A tyrosine on a helix, flanked by nonpolar and charged neighbours, marks this binding site on the formyl transferase C-terminal domain-containing protein of Aphanomyces astaci. Every structure and outcome here is computed, and nothing rests on a binding measurement.

Our target: MNMQMWRAVGETVGVMCAFASKSVMLIEMHVPSVADVAAMETHMATWTSPPRLDQVDAGSFFYDRFYNALWVRTADTKWVVVTKVQPAGRKVFTPADFANQNKLHPRTQYEFDAVLKE

Our starting design, a helical minibinder of 83 residues: MSEDERKRMELRAAVRKAAEKVKGEGLSPVEKLKAVKRIVREEFGIDASYESVALQMAALGAVSPEDAAELFRVVERLDAEDA

Here is the predicted structure of the unmutated complex.
């Protein structure tokens, strides 16, 4: 992913990337608190296949079904919580809509990619 | 702030108050989780999963990191039994 993830400051922020060879805009997001990160990473450590946090690249993401959110890894080894996305040519999706469309499972690592150029 | 972010913050506030009510009762981590979830539902009208309540308890420091890890190992089973 050639685009850096942004810290959301209470506004809609557009970040273009790709998933499954289709363009996707990440349009609403926020930075989780230190306490929320610690809790989520403790939770991740108990999964059947825990992510190796020092090896989770920027643009990797996990679907959190309980808060309807995508936890996206940033280039500075932090997280951004994405709450709205817009696949190219589609209306705005919640993370649950996005997960249903792409058959995403909780506790599974997926990757956003850079937008492909022809 | 999204509606889902508002719901998360509402749940956190309820969990904080519920955890304070059962503080010092000598409950095991699982007993505390069950008590907090019950209070959150009954007193605050929020029907949240065990996983989400446990995440909020961990974020609030209402359980130690070790106890939080214990809870996280069982919340999937507890939520499945609650279905």
């Amino acid at each position: 992913m050639n685009m850096q993830m942004w810290r959301a400051v209470g506004e809609t922020v557009g970040v273009m990337c790709a998933f499954a060879s289709k363009s996707v805009m990440l349009i609403e997001m926020h930075v989780p608190s230190v306490a929320d990160v610690a809790a989520m990473e403790t939770h991740m450590a108990t999964w059947t296949s825990p992510p190796r946090l020092d090896q989770v690249d920027a643009g990797s993401f996990f679907y959190d079904r309980f808060y309807n959110a995508l936890w996206v890894r940033t280039a500075d080894t932090k997280w951004v919580v994405v709450t709205k996305v817009q696949p190219a040519g589609r209306k705005v999706f919640t993370p649950a809509d996005f997960a249903n469309q792409n058959k995403l499972h909780p506790r599974t690592q997926y990757e956003f990619d850079a937008v492909l150029k022809e | 702030m999204s509606e889902d972010e508002r719901k998360r913050m509402e749940l956190r506030a309820a969990v904080r108050k519920a955890a304070e009510k059962v503080k010092g009762e000598g409950l095991s981590p699982v007993e505390k989780l069950k008590a907090v979830k019950r209070i959150v539902r009954e007193e605050f009208g929020i029907d949240a999963s065990y996983e989400s309540v446990a995440l909020q308890m961990a974020a609030l420091g209402a359980v130690s990191p070790e106890d939080a890890a214990e809870l996280f190992r069982v919340v999937e089973r507890l939520d499945a039994e609650d279905a």

That tyrosine is the target's Tyr67, and the binder meets the surface around it with helices 1, 3 and 4. Each round makes one edit to the current lead, the best binder so far.

On helix 1, the binder's Asp4 rests against target Asn68 and hydrogen-bonds to it. With asparagine in place of Asp4, should we expect improvement? No, expect no meaningful change, so the starting design remains the current lead. Asparagine touches target Tyr67 and Asn68 and bonds to the latter's backbone, suggesting that the charge is dispensable.

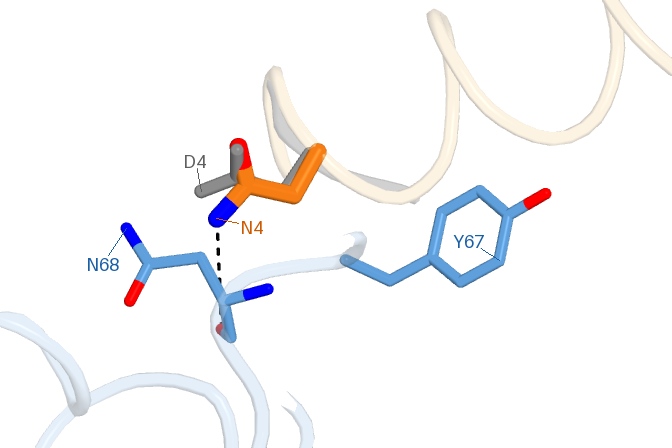
Asparagine in place of Asp4, near target Tyr67 and Asn68, with the old side chain gray, the new one orange and target residues blue. Only one of the repeated predictions is pictured each time, with dashes for its possible hydrogen bonds; a bond that most other predictions lack is treated as absent in the text.

On helix 3, Glu51 touches target His43 and Phe66, hydrogen-bonds to the histidine and forms a salt bridge with Arg107. Does leucine in place of Glu51 help or harm predicted binding? Neither, really, and glutamate stays. Leucine keeps only the His43 contact, and binder Ser52 loses its backbone hydrogen bond to target Tyr67. Nonpolar contact may offset these losses.

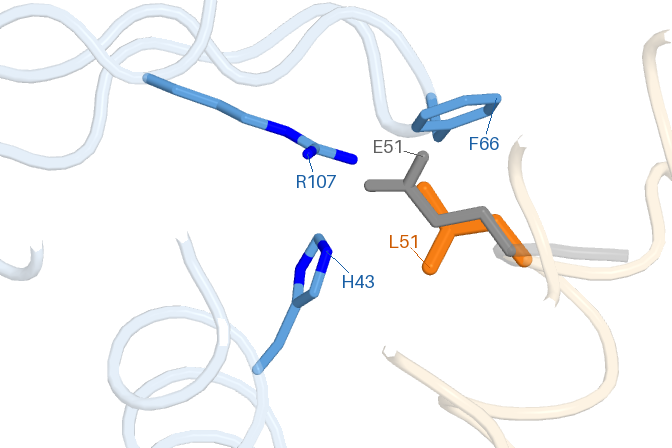
Leucine in place of Glu51, with target His43, Phe66 and Arg107.

On helix 4, Phe72 lies against target Thr42, His43 and Thr46. Is tyrosine in place of Phe72 an improvement or a regression? A large predicted regression. The binder can no longer be placed reliably, perhaps because the added hydroxyl lacks room or a polar partner.

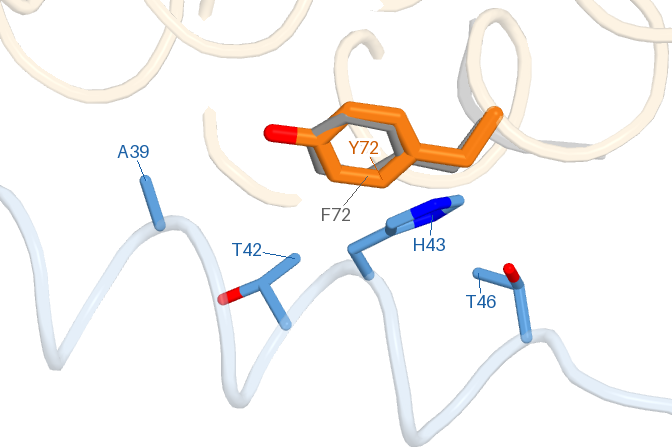
Tyrosine in place of Phe72, with target Thr42, His43 and Thr46.

Leu55, on helix 3, nestles against target Ala39, Met40 and His43. Is binding enhanced by glutamine in place of Leu55? No, it is predicted to be greatly diminished. No dependable complex emerges; an amide probably gives up water here and gets little back from alanine and methionine.

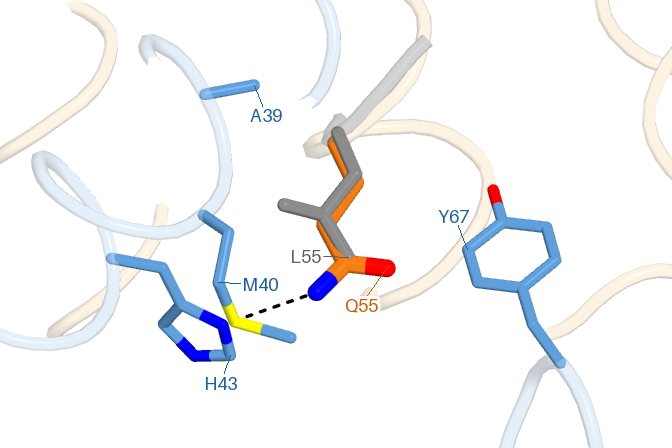
Glutamine in place of Leu55, with target Ala39, Met40 and His43.

One helical turn along, Ala59 just grazes target Ala35, Asp36 and Ala39. Does tyrosine in place of Ala59 represent an improvement? No, a severe regression in predicted binding. The binder's position becomes uncertain, plausibly because the ring overfills the space.

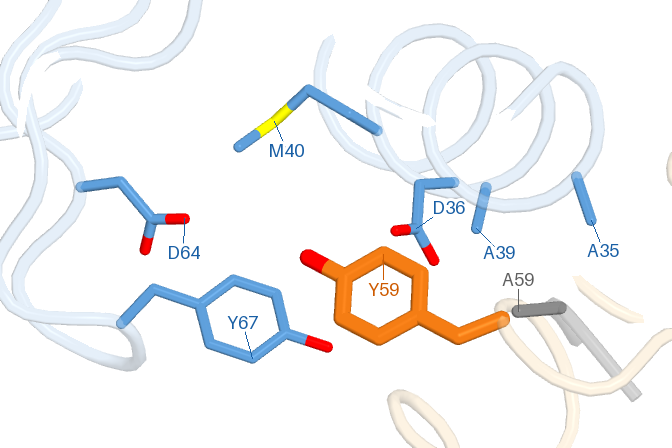
Tyrosine in place of Ala59, with target Ala35, Asp36 and Ala39.

How does methionine in place of Ala59, beside those same lightly touched residues, compare with the current lead? Its predicted affinity falls short, and its placement is unresolved. A flexible chain may crowd the target less than a ring, which would explain the smaller loss.

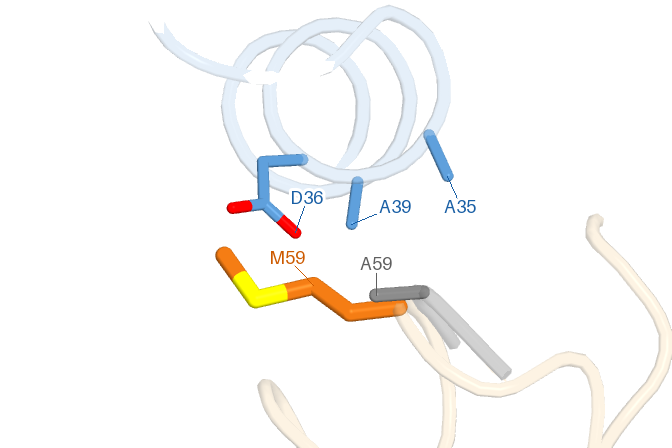
Methionine in place of Ala59, with target Ala35, Asp36 and Ala39.

Return to the ring that covers target Thr42, His43 and Thr46. If we introduce asparagine in place of Phe72, should the binder improve? No, expect a steep decline, with no trustworthy bound arrangement. Taken with the tyrosine result, this suggests a need for a large, wholly nonpolar side chain.

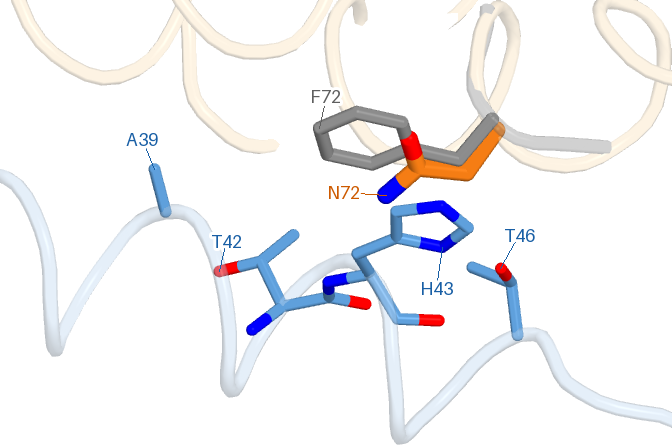
Asparagine in place of Phe72, overlaid on the current lead's pose beside target Thr42, His43 and Thr46.

Glu51 reaches target His43, Phe66 and Arg107. Does alanine in place of Glu51 help or harm? It harms predicted binding and leaves the docking in doubt. Since uncharged leucine is tolerated, the likelier problem is that alanine is too short to maintain contact.

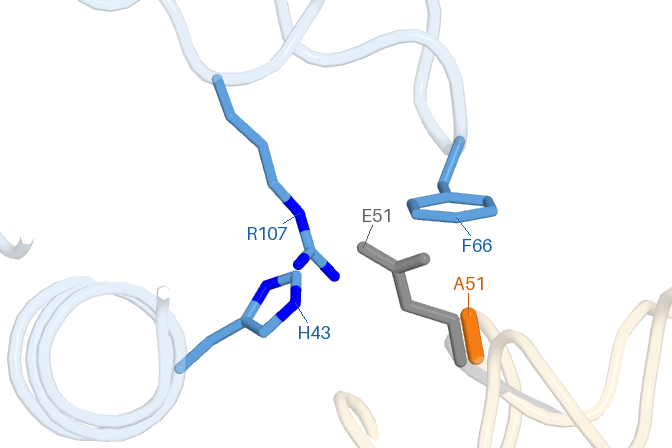
Alanine in place of Glu51, with target His43, Phe66 and Arg107.

Is alanine in place of Leu55, the residue against target Ala39, Met40 and His43, a step forward or back? A long step back, by prediction. The binder finds no convincing position, presumably because a methyl group covers too little of this hydrophobic patch.

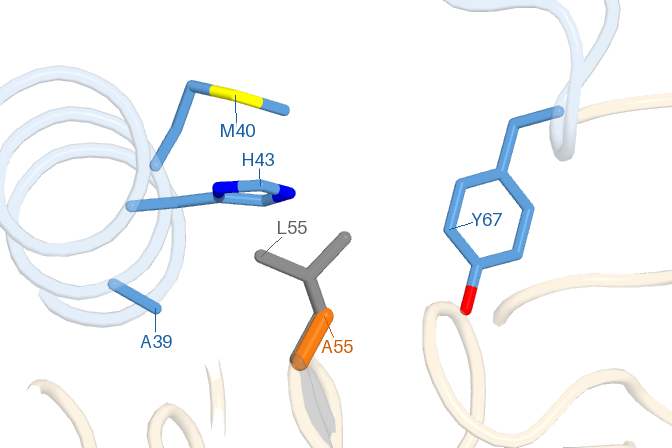
Alanine in place of Leu55, overlaid on the current lead's pose beside target Ala39, Met40 and His43.

On helix 1, Glu5 hydrogen-bonds to target His30. Does glutamine in place of Glu5 enhance binding? No, predicted binding is essentially unaltered, and the edit is dropped. Glutamine only brushes His30, and binder Ser52 loses its backbone bond to target Tyr67, so neither bond seems decisive.

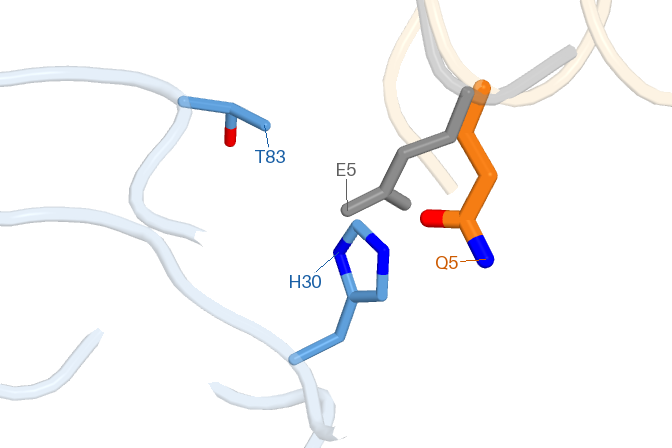
Glutamine in place of Glu5, with target His30 and Thr83.

Recall that Ala59 skims target Ala35, Ala39 and the acidic Asp36. Is arginine in place of Ala59 an improvement? No, a major predicted regression, without a well-defined complex. Any attraction to the aspartate is apparently outweighed by the difficulty of fitting so long a side chain.

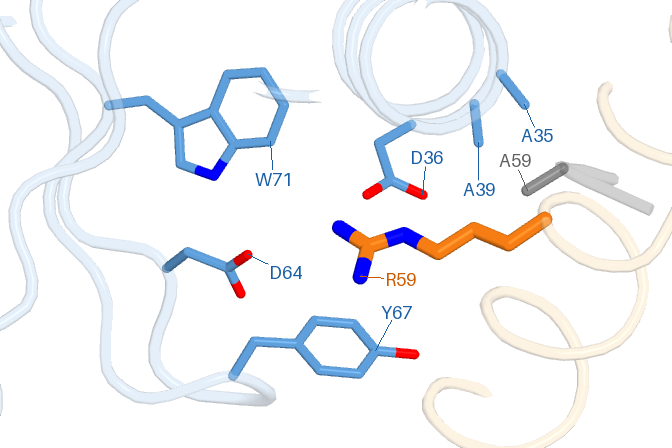
Arginine in place of Ala59, with target Asp36, Asp64, Tyr67 and Trp71.

On helix 4, Ala69 scarcely reaches target Thr42 and Thr46. How does phenylalanine in place of Ala69 compare in affinity? It is predicted to match the current lead closely, so alanine stays. The ring settles against target Thr42, Ala45 and Thr46, yet the added contact brings no evident gain.

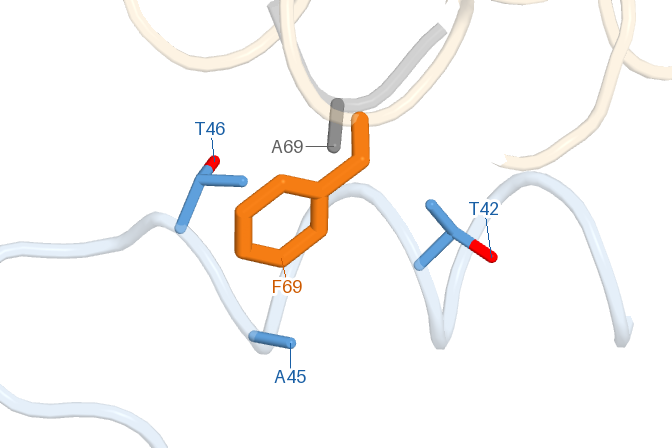
Phenylalanine in place of Ala69, with target Thr42, Ala45 and Thr46.

Should we expect improvement from threonine in place of Ala59, at the fringe of target Ala35, Asp36 and Ala39? No, expect no real change, and the current lead stands. Threonine leans on target Ala35, and probably fits because it is more compact than tyrosine, methionine or arginine.

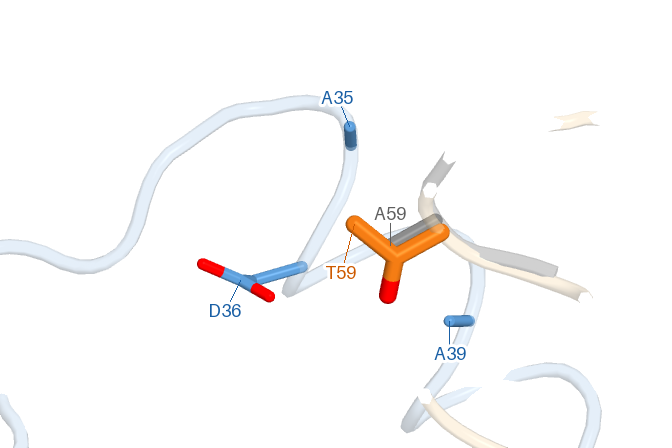
Threonine in place of Ala59, with target Ala35, Asp36 and Ala39.

Arg73, on helix 4, lies along target Thr46. Does tyrosine in place of Arg73 help or harm? It harms predicted binding. With no reliable geometry to inspect, the cause is unclear, though a rigid ring may adapt less well than arginine's flexible chain.

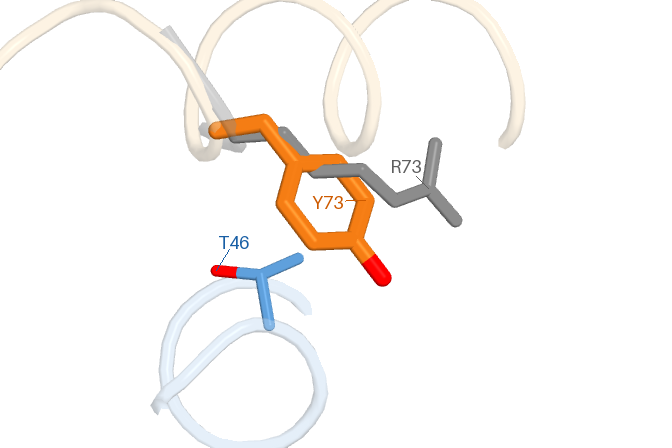
Tyrosine in place of Arg73, with target Thr46.

Consider again the leucine touching target Ala39, Met40 and His43. Is phenylalanine in place of Leu55 an improvement or a regression? A large predicted improvement, and this variant becomes the current lead. The ring keeps target Ala39 and Met40, gives up His43 and reaches Phe66 and Tyr67. It likely fills the hydrophobic patch more completely while gaining aromatic neighbours.

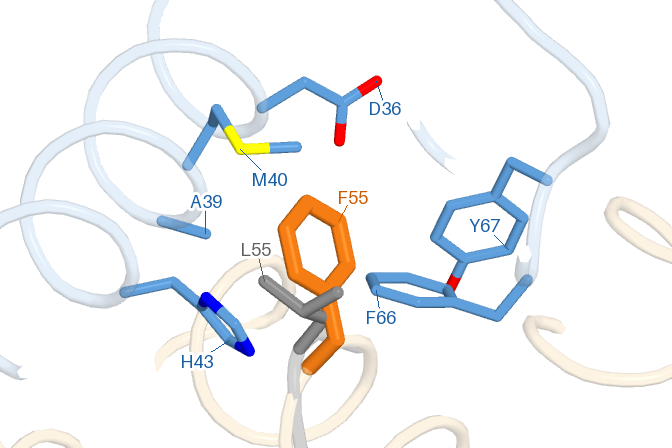
Phenylalanine in place of Leu55, with target Ala39, Met40, Phe66 and Tyr67.

Next door on the binder, Gln56 hydrogen-bonds to target Tyr67. Is binding enhanced by glutamate in place of Gln56? No, the prediction hardly moves, and glutamine stays. Glutamate keeps the bond and also rests against the tyrosine; presumably either side chain can accept its hydroxyl hydrogen.

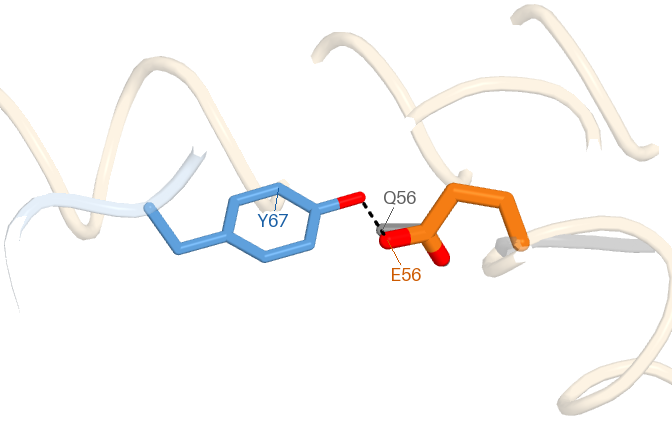
Glutamate in place of Gln56, with target Tyr67.

Leu71, on helix 4, makes no lasting contact with the target. Does valine in place of Leu71 represent an improvement? Yes, a predicted improvement, and it joins Phe55 in the current lead. Valine also stays clear of the target. Elsewhere, binder Glu76 now presses against target Arg107, while binder Glu51 loses its hydrogen bond to target His43 and sits near the target's like-charged Asp64. The helices may settle differently, but these mixed changes do not explain the gain.

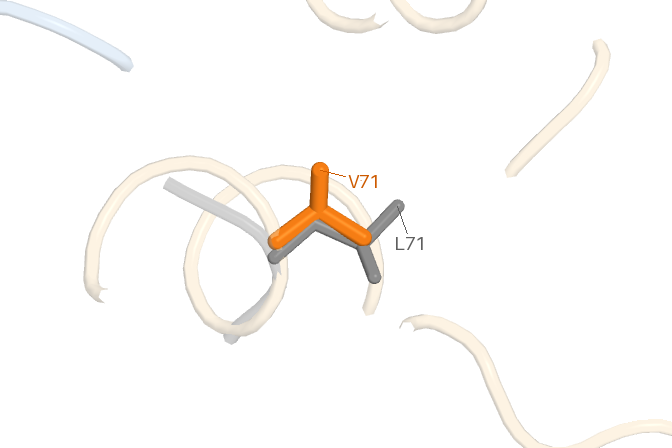
Valine in place of Leu71, with no target residue close enough to draw.

Arg16, on helix 1, likewise has no consistent target partner. How does lysine in place of Arg16 compare with the current lead? It matches closely in predicted affinity and is not kept. Lysine preserves the charge and also leaves the target alone, which probably explains the tie.

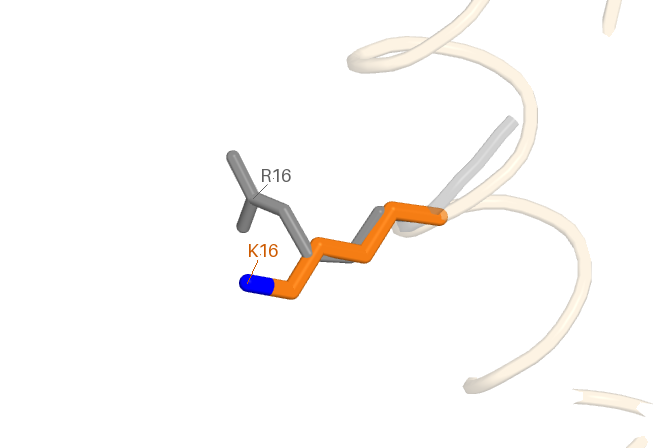
Lysine in place of Arg16, with no target residue in drawing range.

In the current lead, Phe55 contacts target Asp36, Ala39, Met40 and Tyr67. With aspartate in place of Phe55, should we expect improvement? No, expect a sharp decline, so phenylalanine stays. No credible bound position remains. Aspartate removes the ring's nonpolar surface and may also be repelled by target Asp36.

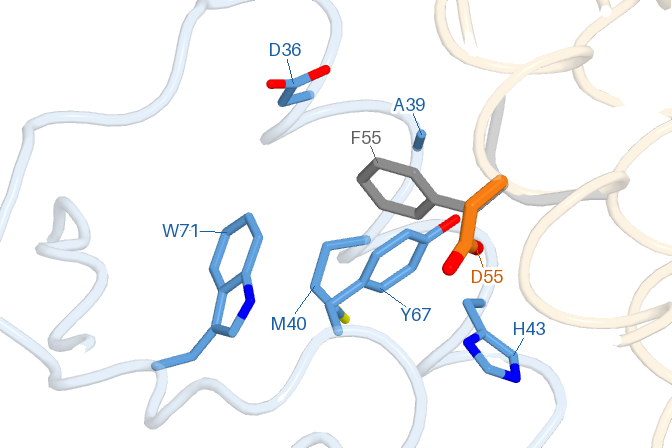
Aspartate in place of Phe55, overlaid on the current lead's pose beside target Asp36, Ala39, Met40 and Tyr67.

The best design overall carries phenylalanine in place of Leu55 and valine in place of Leu71. It is predicted to bind far better than the starting design, with a confidently modelled interface.

Its sequence: MSEDERKRMELRAAVRKAAEKVKGEGLSPVEKLKAVKRIVREEFGIDASYESVAFQMAALGAVSPEDAAEVFRVVERLDAEDA

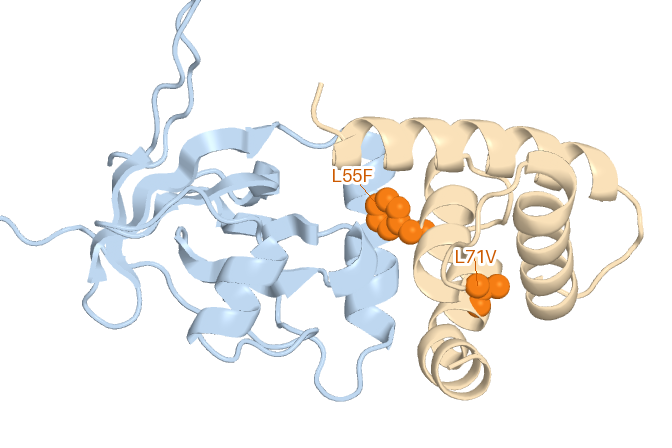
The final complex, with the target pale blue, the binder pale orange and the edited side chains, Phe55 and Val71, as orange spheres.

So what does this target want from a binder? The predictions favor nonpolar anchors at binder positions 55 and 72. At 55, phenylalanine does best against target Ala39, Met40 and Tyr67, leucine is serviceable, and small, polar or acidic replacements fare badly. At 72, phenylalanine suits target Thr42, His43 and Thr46, where even an added hydroxyl is costly.

Around these anchors, the predictions favor a small residue at binder position 59, the reach of glutamate or leucine at 51, arginine over tyrosine at 73, and valine over leucine at 71, away from the interface. The final model also sets binder Arg8 and Ser52 against target Tyr67, with salt bridges from binder Arg12 to target Asp36 and binder Glu76 to target Arg107, though no round edits those positions. Conservative polar edits at binder positions 4, 5 and 56 matter little. Above all, the predictions favor keeping polar groups out of the anchors, preserving their bulk, and avoiding large side chains at 59.